The target is an HTH araC/xylS-type domain-containing protein.

Target sequence: MSRLFSGETGLSVRRWRRQMHVVVALPMLAGGKTVQAIADELGYDSAGAFVTMFRKTVGAPPKRFLAERSTRLRGPSLSAGNPSGTAR

Starting antibody Fv, numbered sequentially along each chain: VH: QVQLQQPGAELVKPGASVKMSCKASGYTFTFYFITWVKQRPGQGLEWIGDIFPGTDFTNYNEKFKSKATLTVDTSSSTAYMQLRSLTSEDSAVYYCARIDFYTAYIVFKGDYWGQGTSVTVSS VL: DIVLTQSPVSLAVSLGQRATISCRASESVGDGLFNGMYWYQQKPGQAPKLLIYRVSNLASGIPARFSGSGSRTDFTLTIHPVEADDVATYYCQQFNGPILTFGGGTKLEIK

The predicted pose of the binder on its target:
Amino acid sequence: MSRLFSGETGLSVRRWRRQMHVVVALPMLAGGKTVQAIADELGYDSAGAFVTMFRKTVGAPPKRFLAERSTRLRGPSLSAGNPSGTAR
Amino acid sequence: QVQLQQPGAELVKPGASVKMSCKASGYTFTFYFITWVKQRPGQGLEWIGDIFPGTDFTNYNEKFKSKATLTVDTSSSTAYMQLRSLTSEDSAVYYCARIDFYTAYIVFKGDYWGQGTSVTVSS
Amino acid sequence: DIVLTQSPVSLAVSLGQRATISCRASESVGDGLFNGMYWYQQKPGQAPKLLIYRVSNLASGIPARFSGSGSRTDFTLTIHPVEADDVATYYCQQFNGPILTFGGGTKLEIK
């Protein structure tokens, strides 16, 4: 905790903020918000700027990262909540 | 249906360690923080820390940084808290919870709590 | 850390009347992406249950007779009208970045 907020390095605050932006973006994507809407809410100049930050932080673009995390946890209930019969 | 399942009780000796589980189901485990909260008998609530299973990013209350270790196993959708060097002050109910603190400004999904694990430290 | 002081420590309120619970913060609490004020209800032997998030927003499934208000250092939970099911302990809780603190609790009883 204190290492992330030492106040002696602005880089540690900036890194913390980027990680938190990734954290909040995942449930927003899962809830149906577009990458553009998420970028706007988090204060990025563009969807591209947000995607670049996201990719640098976790190593994959938002849609791919979401798909990998959603697929691992979906199991037999994948048909629920999607009447067209497709997984997300 | 979101559920967090915790064992009901742990009886441990002073000086030992205990590792308790919090098994999540009904949602995408890697998308939400798991928060851990302590409550001594007849006392209020204390935040211990939280962990984001998607990246293992953790935040600790400084008071608990030397006492608690938070981990996750994403393959079993289970969060763990290990308490070390137990004393009578550690006798409490320990809750795991999914609370949308970090997204409540933008997208609130609710709060979901385990039933708590009662830890009793006795000689 | 922000210290939250709740008052009163306990109160007794007649059915149908108004209960007012105060939470005072040692520092200003914002309402943004990484900060806010929350209120919880806890009945004996149960886990806490969220009532109010981000100062004044009613959590899902919570009756409209619960309301929250306030800003900066002074926050209030109001229950009106009070019902028998409201006998519980109520906690305020602030979130400021990764740091969370709880108030000491207020016990509500029916008189």
């Amino acid at each position: 905790m204190s290492r992330l907020f030492s106040g002696e390095t602005g880089l540690s605050v900036r890194r913390w903020r980027r990680q938190m932006h990734v954290v909040v973006a995942l449930p927003m994507l899962a809830g149906g918000k577009t990458v553009q809407a998420i970028a706007d809410e988090l204060g990025y100049d563009s969807a591209g700027a947000f995607v670049t930050m996201f990719r640098k932080t976790v190593g994959a673009p938002p849609k791919r990262f979401l798909a990998e995390r959603s697929t691992r946890l979906r199991g037999p209930s994948l048909s629920a909540g999607n009447p067209s019969g497709t997984a997300r | 249906q979101v559920q967090l399942q915790q064992p009901g009780a742990e009886l441990v000796k002073p000086g030992a360690s205990v590792k308790m589980s919090c098994k999540a189901s009904g949602y995408t485990f890697t998308f939400y923080f798991i928060t851990w909260v302590k409550q001594r008998p007849g006392q209020g609530l204390e935040w211990i820390g939280d962990i984001f299973p998607g990246t293992d990013f953790t935040n600790y209350n400084e008071k608990f940084k030397s006492k608690a270790t938070l981990t996750v196993d994403t393959s079993s959708s289970t969060a763990y808290m290990q308490l070390r060097s137990l004393t009578s002050e550690d006798s409490a109910v320990y809750y795991c919870a999914r609370i949308d603190f970090y997204t409540a400004y933008i997208v609130f999904k609710g709060d979901y709590w385990g039933q708590g694990t009662s830890v009793t430290v006795s000689s | 850390d922000i210290v939250l002081t709740q008052s009163p420590v306990s109160l007794a309120v007649s059915l149908g009347q108004r209960a007012t619970i105060s939470c005072r913060a040692s520092e200003s609490v914002g309402d943004g992406l990484f900060n806010g004020m929350y209120w919880y209800q806890q009945k004996p032997g149960q886990a806490p249950k969220l009532l109010i998030y981000r100062v004044s927003n009613l959590a899902s499934g919570i009756p409209a007779r619960f309301s929250g208000s306030g800003s900066r250092t002074d926050f209030t939970l109001t229950i009106h009208p009070v019902e028998a099911d409201d006998v519980a302990t109520y906690y305020c809780q602030q979130f400021n970045g990764p740091i969370l603190t709880f108030g000491g609790g207020t016990k509500l009883e029916i008189k």

Every structure and every effect on binding described here is computed, not measured.

Round 1 makes the substitution H:F33L (H: and L: mark the antibody's heavy and light chains; unprefixed residues are the target's). The variant's predicted affinity increases greatly. In CDR-H1, leucine covers M20 and V23 as phenylalanine did, while new contacts form between H:F52 and V22, H:T55 and V58, and H:Y102 and W16. The smaller side chain may let neighbouring loops settle closer. This becomes the best design so far.

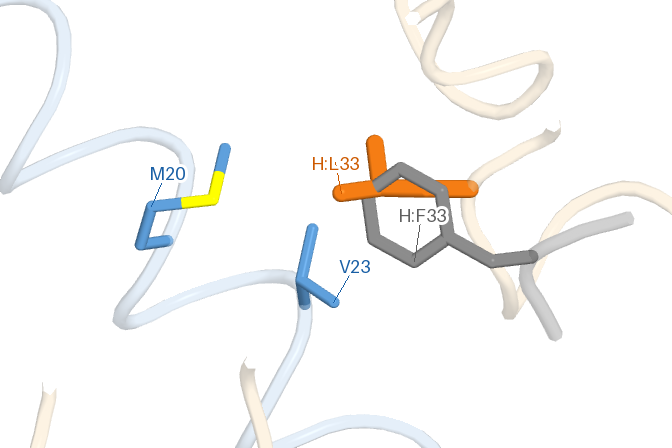
H:F33L, with the old side chain in gray, the new one in orange, and target residues M20 and V23 in blue. Here and below, any dashes link polar atoms that lie close in one sampled model; the text goes by what most predictions agree on, which may be fewer bonds.

In round 2, introduce L:P98F and what you get is a steep decline in predicted binding. The CDR-L3 proline rests against W16, whereas phenylalanine meets P27, A30 and R69 in a different binding orientation. The original arrangement probably cannot accommodate the ring, or needs proline's constraint on the backbone. Proline stays.

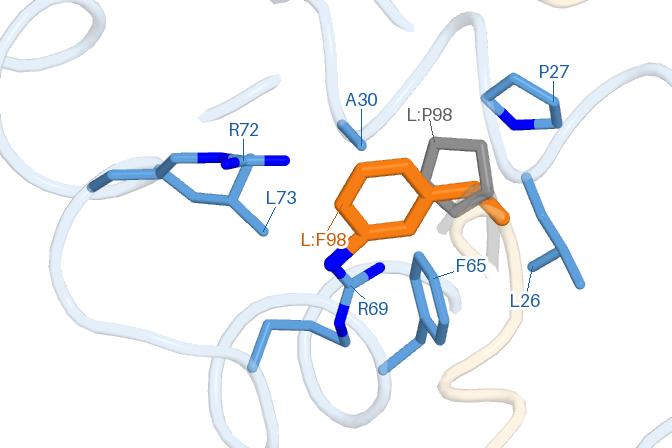
L:P98F near target residues P27, A30 and R69, with the old binder laid onto the new pose.

For round 3, H:Y105S+H:G110S, the computed call is worse. Neither CDR-H3 position holds a steady target contact before or after. Yet the antibody shifts: H:T30 leaves R69, H:Y102 leaves W16, and H:F31 replaces H:Y32 against P27. The effect appears indirect and cannot be assigned to either substitution. The pair is dropped.

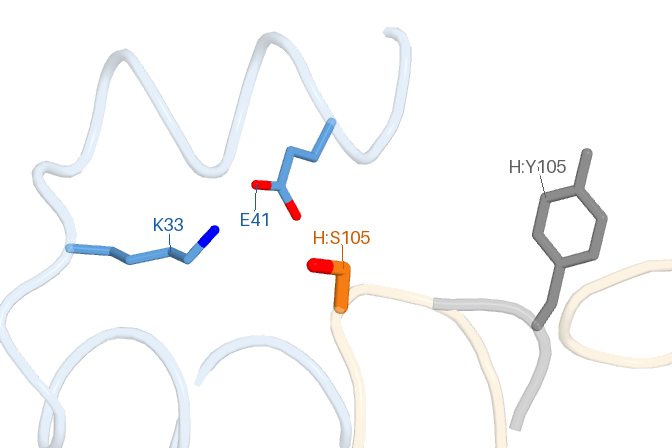
H:Y105S with target residues K33 and E41, the old binder superposed on the new pose.

The L:F34I variant of round 4 has sharply decreased predicted affinity. The CDR-L1 phenylalanine spans W16, R17, M20 and H21, while isoleucine reaches only W16 and the antibody moves. A short, branched side chain seems unable to replace a broad ring across this helical surface, even though H:F101 gains contact with M20 and V23. Phenylalanine is retained.

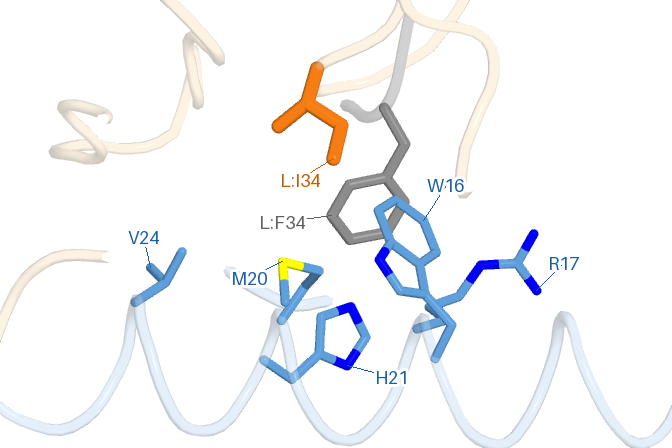
L:F34I beside target residues W16, R17, M20, H21 and V24.

Introducing H:T30I+L:G97S in round 5 brings a decline in modelled binding. In CDR-H1, isoleucine touches R69 and L73 but lacks the hydroxyl through which threonine hydrogen-bonds to the R69 backbone. In CDR-L3, serine leans on W16, which glycine only grazes. The lost bond may matter, though the pose also shifts and H:F52 parts from L26. Neither substitution is kept.

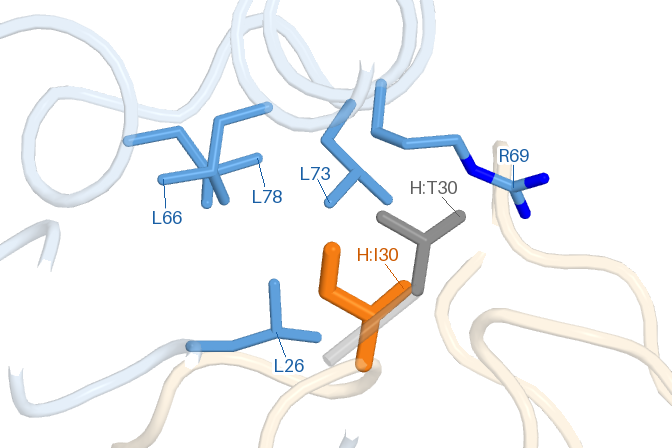
H:T30I with target residues L26, L66, R69 and L73.

Round 6 tries H:Y32I+L:G97D, and the predicted verdict is far worse. Aspartate in CDR-L3 contacts W16 and forms a salt bridge with R17, but isoleucine in CDR-H1 gives up the tyrosine's contact with P27. As the antibody shifts, other heavy-chain contacts with V23, V24 and L26 disappear. The new charge pair apparently cannot offset the lost packing, and both substitutions are discarded.

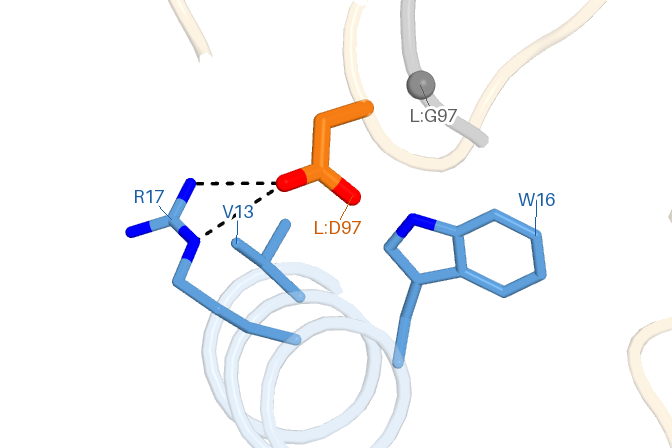
L:G97D with target residues V13, W16 and R17.

With H:F57H in round 7, computed affinity falls steeply. The CDR-H2 phenylalanine lies against R15, W16 and Q19; histidine, in a shifted pose, touches L11 and Q19. Contacts of H:F52 with V22 and H:T103 with V24 also go. A smaller, more polar ring seems a poor partner for W16, so phenylalanine remains.

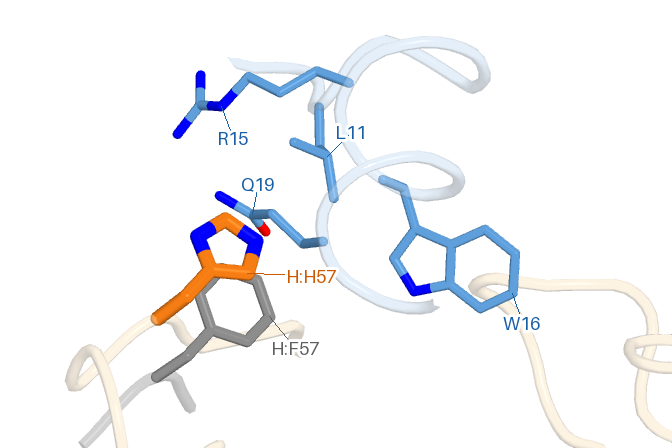
H:F57H among target residues L11, R15, W16 and Q19.

Make H:F31K+L:G97Y in round 8 and the result is a large drop in predicted binding. Beforehand, H:F31 in CDR-H1 sits on L26, A30 and L66, and L:G97 skims W16. The variant cannot be placed reliably, so its contacts are unknown. A charge on a nonpolar patch and crowding in CDR-L3 are both plausible causes. The pair is set aside.

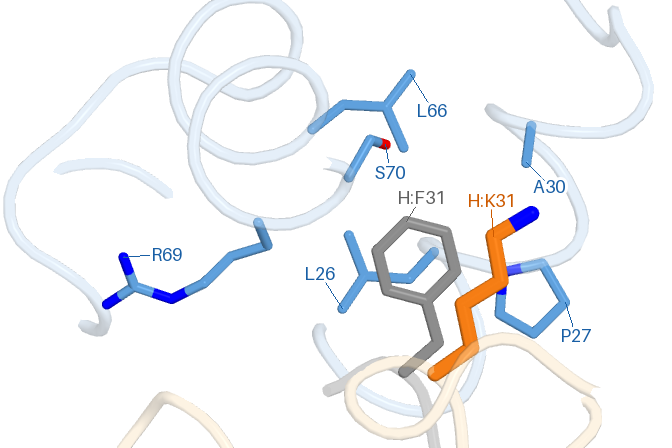
H:F31K near target residues L26, A30 and L66, with the variant laid onto the earlier design's pose.

For round 9, H:Y105S+H:D111S, the computed call is better. Unlike the tyrosine, H:S105 engages the target, touching M28 and hydrogen-bonding to E41; position H:111 still has no steady contact. The pose shifts, bringing H:F101 onto M20 and V23 and H:F31 onto F65, while H:Y102 leaves W16 and M20. Because H:Y105S also appeared in the losing pair of round 3, its value may depend on the rest of CDR-H3. Both substitutions join the best design so far.

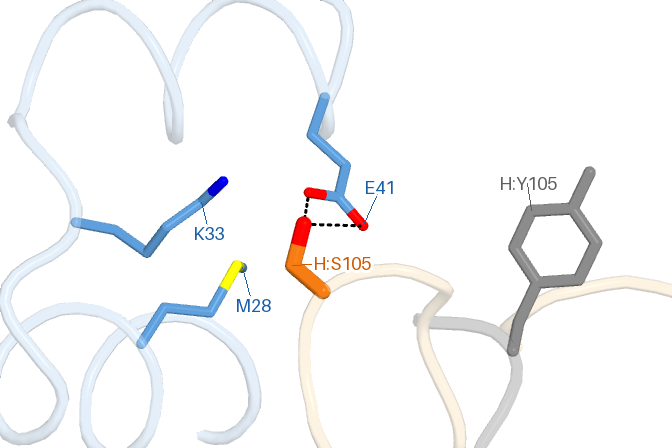
H:Y105S with target residues M28, K33 and E41, the old binder superposed on the new pose.

In round 10, the H:F57L+H:F101L variant's expected affinity decreases greatly. Leucine at H:101 in CDR-H3 preserves contact with M20, V23 and V24, but leucine at H:57 keeps only Q19, losing R15 and W16. The hydrogen bond from H:T55 to Q19 also breaks. Round 7 makes H:57 the likelier cause, without clearing H:101. Both phenylalanines stay.

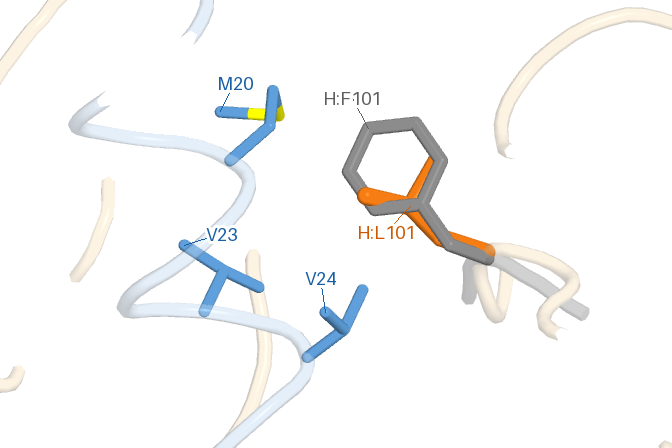
H:F101L against target residues M20, V23 and V24.

Introduce H:Y32T+H:N59H in round 11 and modelled binding declines sharply. Threonine at H:32 loses P27 and merely brushes V23, while histidine in CDR-H2 touches W16 as asparagine did. Together with round 6, this suggests that the tyrosine ring against P27 is valuable, although neither round isolates it. The pair is not adopted.

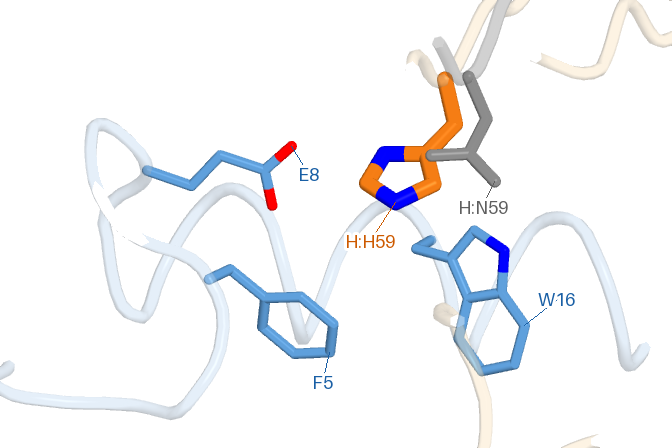
H:N59H with target residues F5, E8 and W16.

Round 12 brings H:F52L+H:A104H, and the predicted verdict is worse. The CDR-H2 phenylalanine bridges V22, V23 and L26, whereas leucine holds only V23. Either residue at H:104 in CDR-H3 scarcely reaches E41. The shifted antibody gains backbone hydrogen bonds to R69 but loses the bond between H:T55 and Q19. Reduced hydrophobic coverage is a reasonable explanation, and neither substitution goes forward.

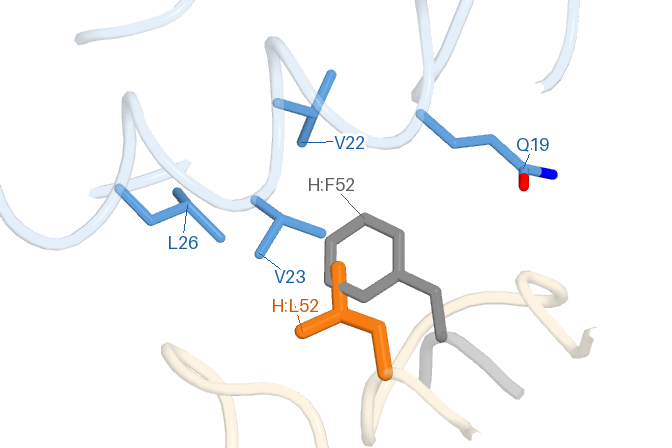
H:F52L beside target residues Q19, V22, V23 and L26.

The H:D100E variant of round 13 has much lower predicted affinity. Neither acid makes steady contact with the target, so direct interactions do not explain the result. Elsewhere, H:F31 loses F65, H:F101 loses V23 and L:L33 loses V24, hinting that the extra methylene disturbs the shape of CDR-H3. Aspartate is kept.

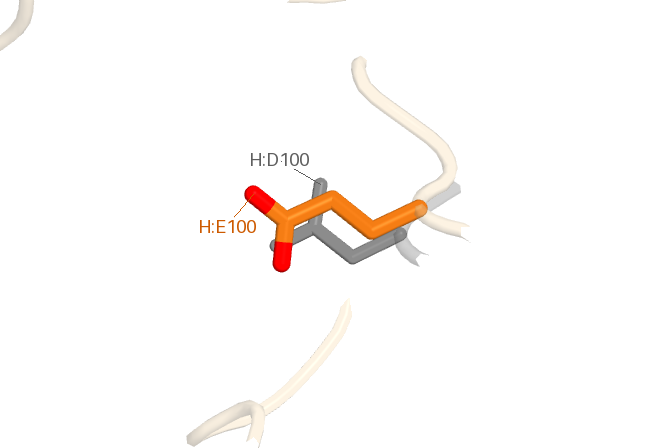
H:D100E, with no target residue near enough to be drawn.

Put in L:P98H for round 14 and computed binding deteriorates severely. Proline now touches both V13 and W16, while the histidine variant yields no dependable arrangement of the complex. As in round 2, a larger residue without proline's backbone constraint seems ill suited here. Proline again stays.

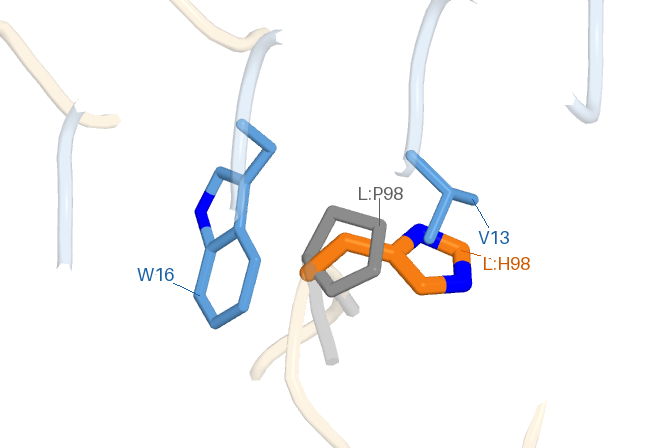
L:P98H near target residues V13 and W16, with the variant laid onto the earlier design's pose.

For round 15, H:G54L+H:I106T, the computed call is better. Glycine in CDR-H2 hardly reaches F65, but leucine nestles against both V58 and F65. Threonine in CDR-H3 gives up the isoleucine's contact with M28, while H:F31 leaves L66 and H:T55 leaves V58. Filling the nonpolar patch plausibly outweighs these losses, though the substitutions are not tested separately. Both enter the best design so far.

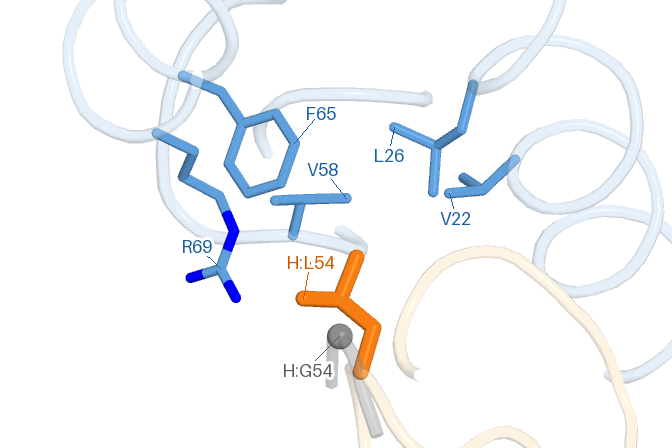
H:G54L with target residues V22, L26, V58, F65 and R69.

In round 16, the H:D56G+L:L33I variant's predicted affinity is roughly maintained. Position H:56 in CDR-H2 has no steady contact with either residue in place. In CDR-L1, isoleucine only grazes V24, which leucine contacts fully, and L:F34 loses R17. These changes seem either minor or mutually offsetting, and the pair is not carried forward.

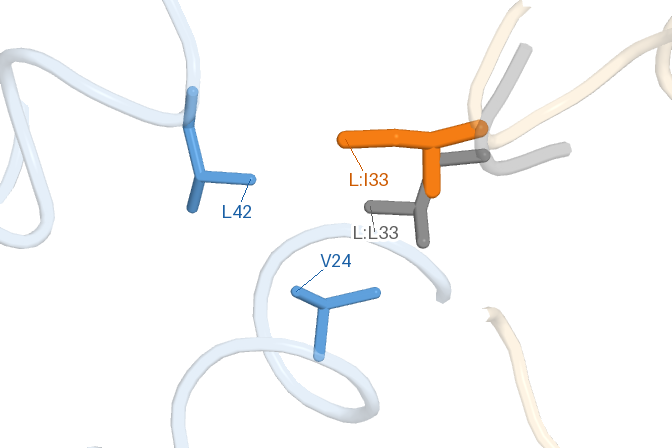
L:L33I with target residues V24 and L42.

The best design overall is that of round 15, carrying H:F33L+H:G54L+H:Y105S+H:I106T+H:D111S. It is predicted to bind far better than the starting antibody, through a confidently modelled interface.

Final sequence: VH: QVQLQQPGAELVKPGASVKMSCKASGYTFTFYLITWVKQRPGQGLEWIGDIFPLTDFTNYNEKFKSKATLTVDTSSSTAYMQLRSLTSEDSAVYYCARIDFYTASTVFKGSYWGQGTSVTVSS VL: DIVLTQSPVSLAVSLGQRATISCRASESVGDGLFNGMYWYQQKPGQAPKLLIYRVSNLASGIPARFSGSGSRTDFTLTIHPVEADDVATYYCQQFNGPILTFGGGTKLEIK

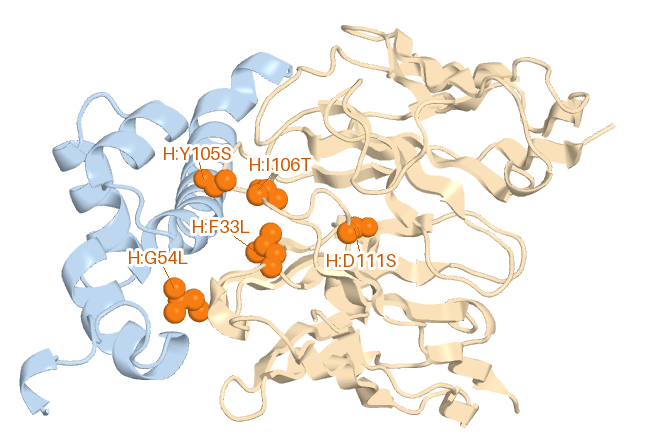
The whole final complex, with the target in pale blue, the binder in pale orange and the side chains that differ from the start as orange spheres.

The predictions favor a binder that spreads hydrophobic side chains across the target's helical surface from W16 to P27 and reaches on to V58 and F65. Broad aromatic rings suit L:34, which lies across W16, R17, M20, H21 and V24, and H:57, against W16 and Q19. Paired substitutions suggest the same for H:52 over V22, V23 and L26, H:32 on P27 and, less certainly, H:31 and H:101. Bigger is not always better: leucine is preferred to phenylalanine at H:33, against M20 and V23, and proline to either aromatic residue tried at L:98, beside W16. Leucine at H:54 is favored in company with threonine at H:106, as are the two serines at H:105 and H:111 together.

The predictions argue against shrinking the rings around W16 or making them more polar, adding bulk at L:98, and lengthening H:D100 even though it has no steady target contact. They also disfavor designs that gain a salt bridge or hydrogen bond while giving up the central nonpolar packing.